# A nanobody against the respiratory nitrate reductase 2 beta chain

A cysteine in a loop sat at the centre of the chosen site on the bacterial respiratory nitrate reductase 2 beta chain, with a helical patch on one side and short strands on the other. The binder was a 114-residue nanobody. All structures and binding changes described here were predicted by computation, and none was observed in an experiment.

Target sequence, possibly a single domain of the protein: MYSKKIVIRYTPDIVQQPIICQLVKQYDLVFNILKARIFPRREGVIVLELNGLKENFDNGINFLKKMGLQVEPLSKSVSQNIDKCVHCGACTAFCPTGALSFEKQTQKVLFDPEKCNGCEICVSACPVRAMEINLL

Starting nanobody: DVQLQESGGGLVQAGGSLRLSCAASGSISDANLAGWWRQAPGKEREFVARITRRGSTYLADSVKGRFTISIDSAENTLALQMNRLKPEDTAVYYCFALRLNFYWGQGTQVTVSS

Computed backbone of the complex, before any changes:
């Protein structure tokens, strides 16, 4: 069973299309919505966790792209600027998934983008602005 | 709400020592994180040290080996022991604690003369 978190960005022209329904019906994918910002007159974003057979996932992604949607892995939209990070640890207290944690040996802050759910809490929590999340 | 108050700042000659204390109105040992930042005149606030609820510490490279951070649960205080002080350590030192939000102290001045 393949599982991946993706970011879908869309324009108002596409917002009325039943894209999630088609992912379920046509590609046998199960989804969780991790984040959504839906607007009637401007670009929106949805972060989905999709589960299913790898072939079905690949075909579903291709379907979304054919619909004119901008689609990418969530892990590519989130990053830690290592040069800015001072390892104060504030972000680890707010991260709900443990994507931000302390390394056992060094006590430095580590970021695992594959665990991130895109909530953006860490962006404002970091006093040096080391966390970059670009969803919209 | 947690209120934090620093003490122990002052004037000291280079090579000397100071111990800063931070008193809290609530239990300091219940914070997820506690620590110290400092700000020199005309500079951005700089991280100094933090300690976790479980006692793990991390210090900035500029103070590692010279400063020690600790919590005294009996006195409900956060401490920063500063040894072999240098003029570049001159700053206002702020304690912080993190529970649901950041809580900051008022700051205490440390001045290191050459």

Residues are numbered sequentially along each chain, not by an antibody scheme. In the starting model, binder R50 in CDR2 hydrogen-bonded to the backbone of that cysteine, target C88, and of Q107. Nearby, binder T52, S56 and Y58 lay against the target's strands, while framework residues W37 and F47 covered target V86 and C88. CDR1 and CDR3 met the helical patch of target A90, A93 and F94. Both chains had an F102.

Each design was built on the best so far, the current lead, and compared with it.

## The helical patch and the C88 loop

The first design combined L98->N and L100->W in CDR3 and came out far behind in the prediction. Binder L98 had rested on target A90, A93 and F94, whereas L100 only grazed F94. The variant had no reliable pose, so its contacts could not be read. A polar amide is probably a poor match for this nonpolar patch, although the bulky tryptophan may also have interfered.

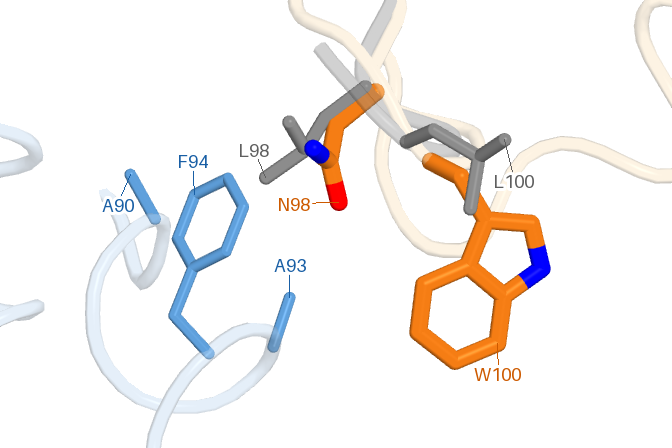
L98->N and L100->W beside target A90, A93 and F94, with old side chains in gray, new ones in orange and target residues in blue. These views use one predicted model apiece and draw its polar contacts as dashes; some don't hold up in repeat predictions, and the text doesn't count them.

With R50->E and Y58->F, the nanobody fell far behind in the prediction and could not be placed with confidence. Besides its hydrogen bonds, binder R50 had leaned on target C88 and F102, and Y58 had covered target H87, Q107 and K108. Glutamate reverses the charge and cannot donate hydrogen bonds to backbone carbonyls, which seems a greater disturbance than removing the tyrosine hydroxyl.

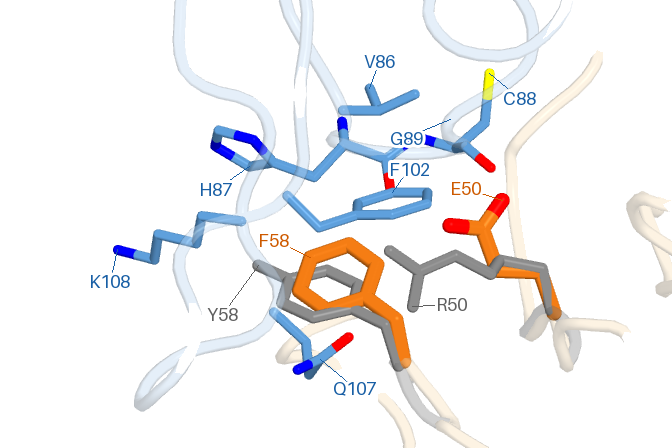
R50->E and Y58->F near target H87, C88, F102, Q107 and K108.

Pairing L33->F in CDR1 with Y58->R also gave a design that came out far behind in the prediction, with no dependable pose. Binder L33 had fitted against target G89 and F102, where a rigid ring may have lacked room. Arginine at 58 would also have replaced an aromatic face with a positive charge near target K108.

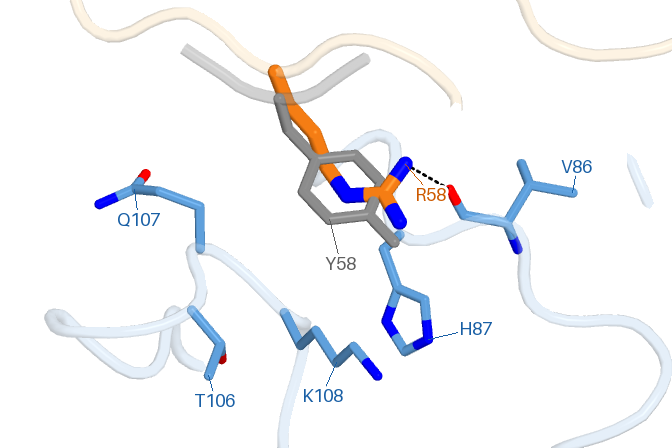
Y58->R beside target H87, Q107 and K108.

R50->M with L100->I landed far behind the current lead in the prediction, and the binding geometry was unresolved. Methionine keeps a long, flexible chain but cannot reproduce arginine's bonds to target C88 and Q107. Since binder L100 was peripheral and isoleucine is similar to leucine, position 50 was the likelier cause. The starting sequence remained the lead.

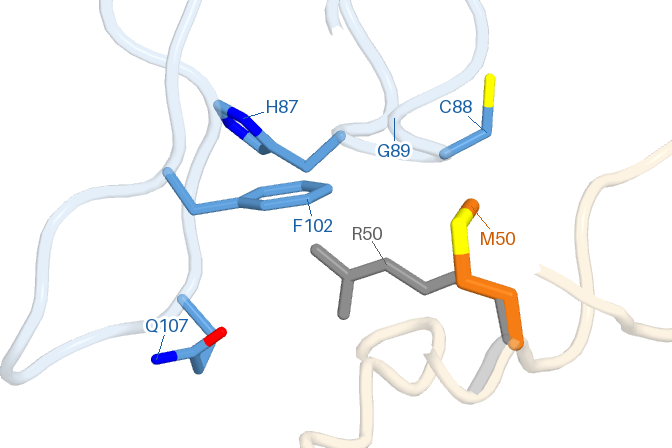
R50->M among target H87, C88, G89, F102 and Q107.

## CDR1 and the edges of the site

The design carrying N32->K and S56->H came out ahead in the prediction. Binder N32 had simply touched target A93, while K32 kept that contact and added a hydrogen bond to its backbone. H56 lay against target Q107, as serine had. Lysine's reach and histidine's broader surface could each have helped, and their effects were not separated. Both substitutions were carried forward, and in this new lead binder R50 also bonded to the backbone of target H87.

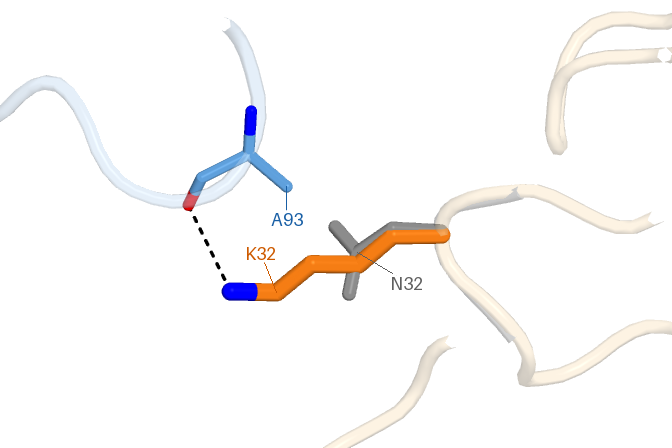
N32->K next to target A93.

K32->V together with Y58->L left the nanobody far behind in the prediction, without a trustworthy pose. Valine could not make lysine's hydrogen bond to target A93. Leucine retained hydrophobic character at binder position 58, but probably could not span target H87, Q107 and K108 as the flat tyrosine ring had.

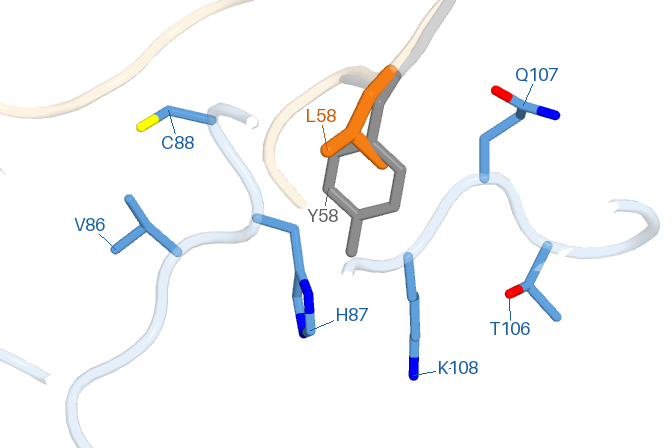
Y58->L facing target H87, Q107 and K108.

The double substitution L33->F and L98->F came out far behind in the prediction, and no convincing complex was modelled. The two binder leucines had sat over target G89 and F102 and over A90, A93 and F94, respectively. Glycine and alanine let a partner approach the backbone closely, so larger rings there may have held the two surfaces apart.

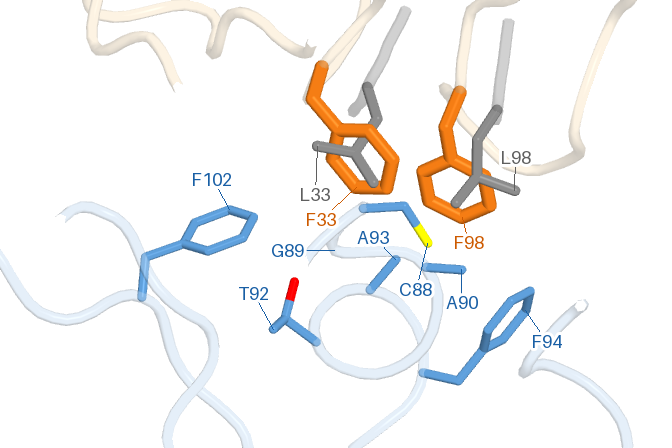
L33->F and L98->F around target G89, A90, A93, F94 and F102.

For L33->K with Y58->W, the result was a design far behind in the prediction and of uncertain placement. Lysine would have brought a charge to the nonpolar contact with target G89 and F102. Tryptophan kept an aromatic surface for target H87, Q107 and K108, but with a different size and shape. Either could have been responsible, and the K32/H56 design stayed the lead.

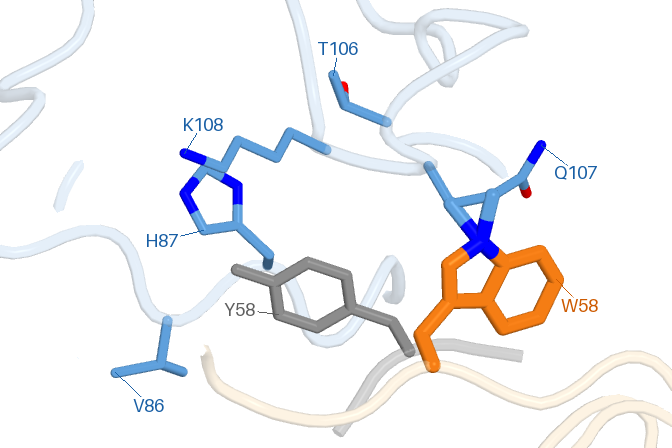
Y58->W alongside target H87, Q107 and K108.

## Binder position 50 and the target backbone

A design with R50->V and L98->P came out far behind in the prediction and had no credible pose. Valine is short and nonpolar, and so could not replace the bonds from binder R50 to target H87, C88 and Q107. Proline may additionally have bent CDR3 away from the helical patch.

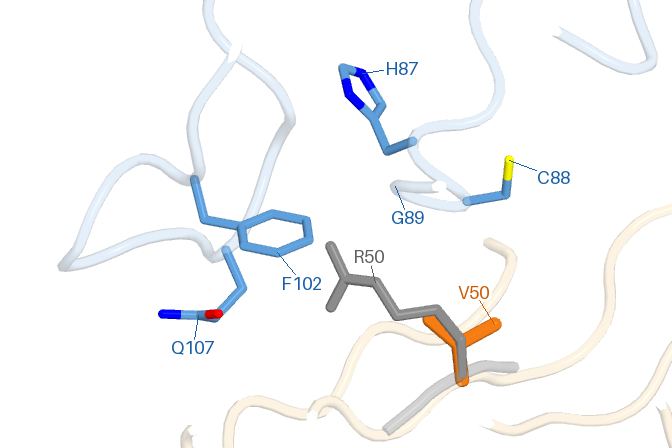
R50->V near target H87, C88, G89, F102 and Q107.

Combining K32->V, R50->Q and Y58->H put the nanobody far behind in the prediction, its orientation undetermined. The design gave up the lysine that bonded to target A93 and placed a smaller ring opposite H87, Q107 and K108. Glutamine can donate hydrogen bonds, but it is shorter than arginine and neutral, and perhaps could not bridge target C88 and Q107.

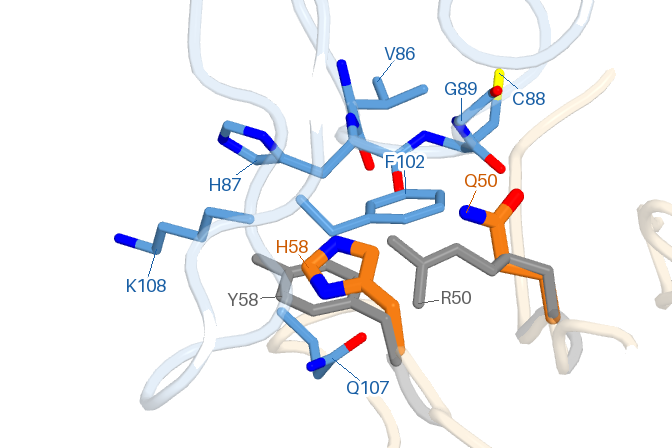
R50->Q and Y58->H with target H87, C88, F102, Q107 and K108.

R50->M, this time with binder F102->K, came out far behind in the prediction and yielded no firm pose. The CDR3 phenylalanine had rested on target A90, where a charge might have been unwelcome. However, methionine at 50 had now fared poorly with two different partners, which pointed to the loss of arginine's hydrogen bonds.

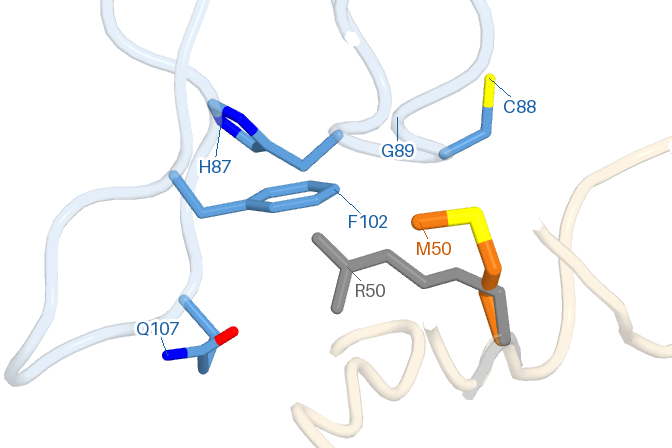
R50->M opposite target C88, F102 and Q107.

The combination of R50->Q and L100->M likewise finished far behind in the prediction, with no well-defined complex. Binder L100 had made only marginal contact with target F94, and methionine is a mild replacement for it. This suggested that a neutral amide at 50 was not enough to engage the target backbone.

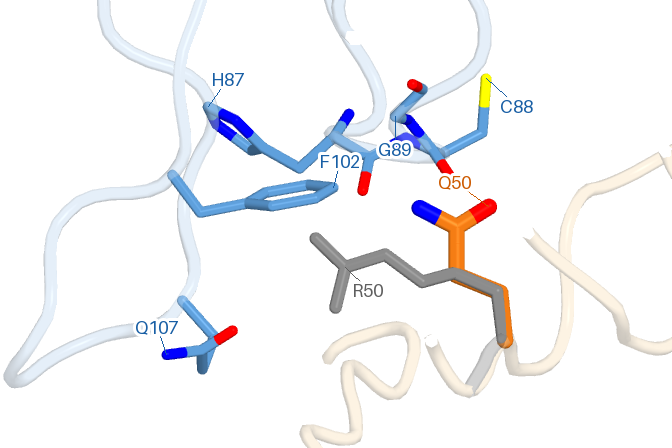
R50->Q beside target H87, C88 and Q107.

When R50->S was paired with L98->G, the design came out far behind in the prediction and could not be positioned reliably. Serine was probably too short to reach the backbone of target H87, C88 and Q107, and glycine left no side chain to cover A90, A93 and F94. The K32/H56 design was retained.

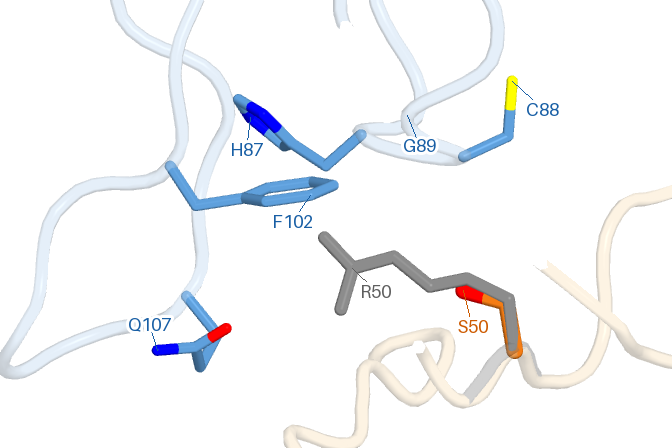
R50->S in front of target H87, C88, G89, F102 and Q107.

## CDR3 between target A90 and P127

The binder substitutions K32->L, L98->V and F102->Y together came out ahead in the prediction. L32 still touched target A93, though without lysine's hydrogen bond, so that bond was evidently dispensable. V98 kept leucine's contacts with target A90, A93 and F94. Binder Y102 reached target F94 and P127 as well as A90, while binder L33 gained contact with A90 and lost target F102.

Broader nonpolar coverage may explain the gain, but no single substitution could be credited. All three were carried into the new lead.

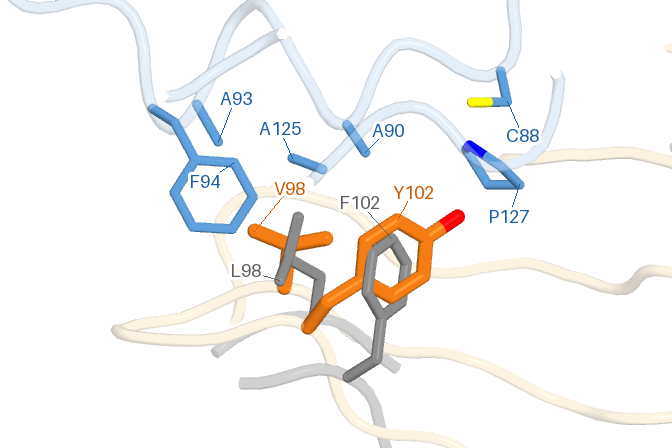
L98->V and binder F102->Y among target A90, A93, F94, A125 and P127.

L32->I with Y102->N moved ahead of the current lead in the prediction. Binder I32 stayed on target A93. N102 gave up the tyrosine's contacts with target A90, F94 and P127 and instead hydrogen-bonded to the backbone of A125. Binder F96 now met target A90 and W104 met P127, while binder L33 lost A90 and V98 lost A93.

The smaller asparagine may have let neighbouring aromatic residues take over the packing while it supplied a polar contact, although its effect was not isolated from that of I32. Both substitutions were kept.

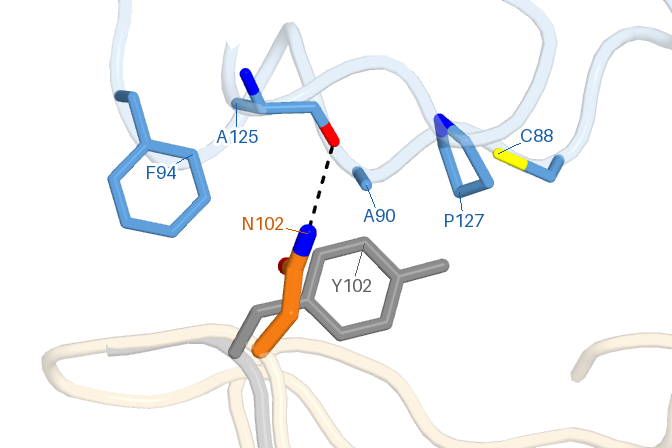
Binder Y102->N near target A90, F94, A125 and P127.

## What the target asks of a binder

This last design was the best overall, differing from the start by N32->I, S56->H, L98->V and F102->N. It came out far ahead of the starting nanobody in the prediction, and its modelled interface was moderately confident.

Final nanobody: DVQLQESGGGLVQAGGSLRLSCAASGSISDAILAGWWRQAPGKEREFVARITRRGHTYLADSVKGRFTISIDSAENTLALQMNRLKPEDTAVYYCFAVRLNNYWGQGTQVTVSS

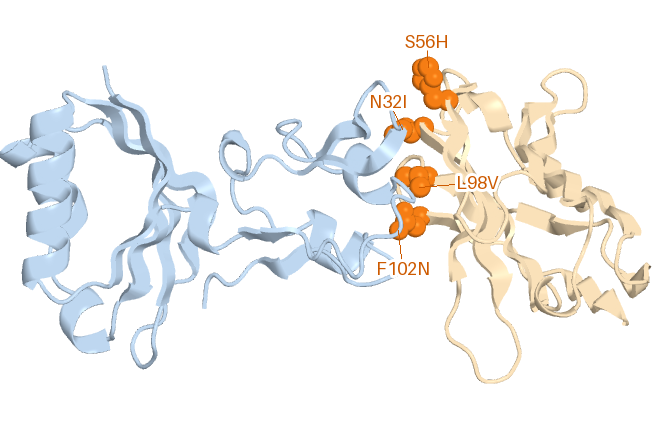
The final complex, with the target in pale blue, the binder in pale orange and the side chains that differ from the start as orange spheres.

The predictions favored arginine at binder position 50, bonding to the backbone of target H87, C88 and Q107, and tyrosine at 58, lying across H87, Q107 and K108. Every design that replaced either fell far behind, as did those placing phenylalanine or lysine at binder L33, over target G89. These substitutions always came with others, so the evidence lies in their repetition. Binder W37 and F47 covered target V86 and C88, and T52 touched target F102, but none of the three was varied.

On the helical patch, the predictions favored compact aliphatic side chains: valine or leucine at binder 98 against target A90 and F94, and isoleucine or leucine at 32 against A93, where lysine was also accommodated. Asparagine, phenylalanine, proline and glycine at 98 appeared only in designs that fell far behind, and are best avoided. At the edges, the favored combination had histidine at binder 56 against target Q107 and asparagine at 102 bonding to the backbone of A125, with binder F96 and W104 covering target P127.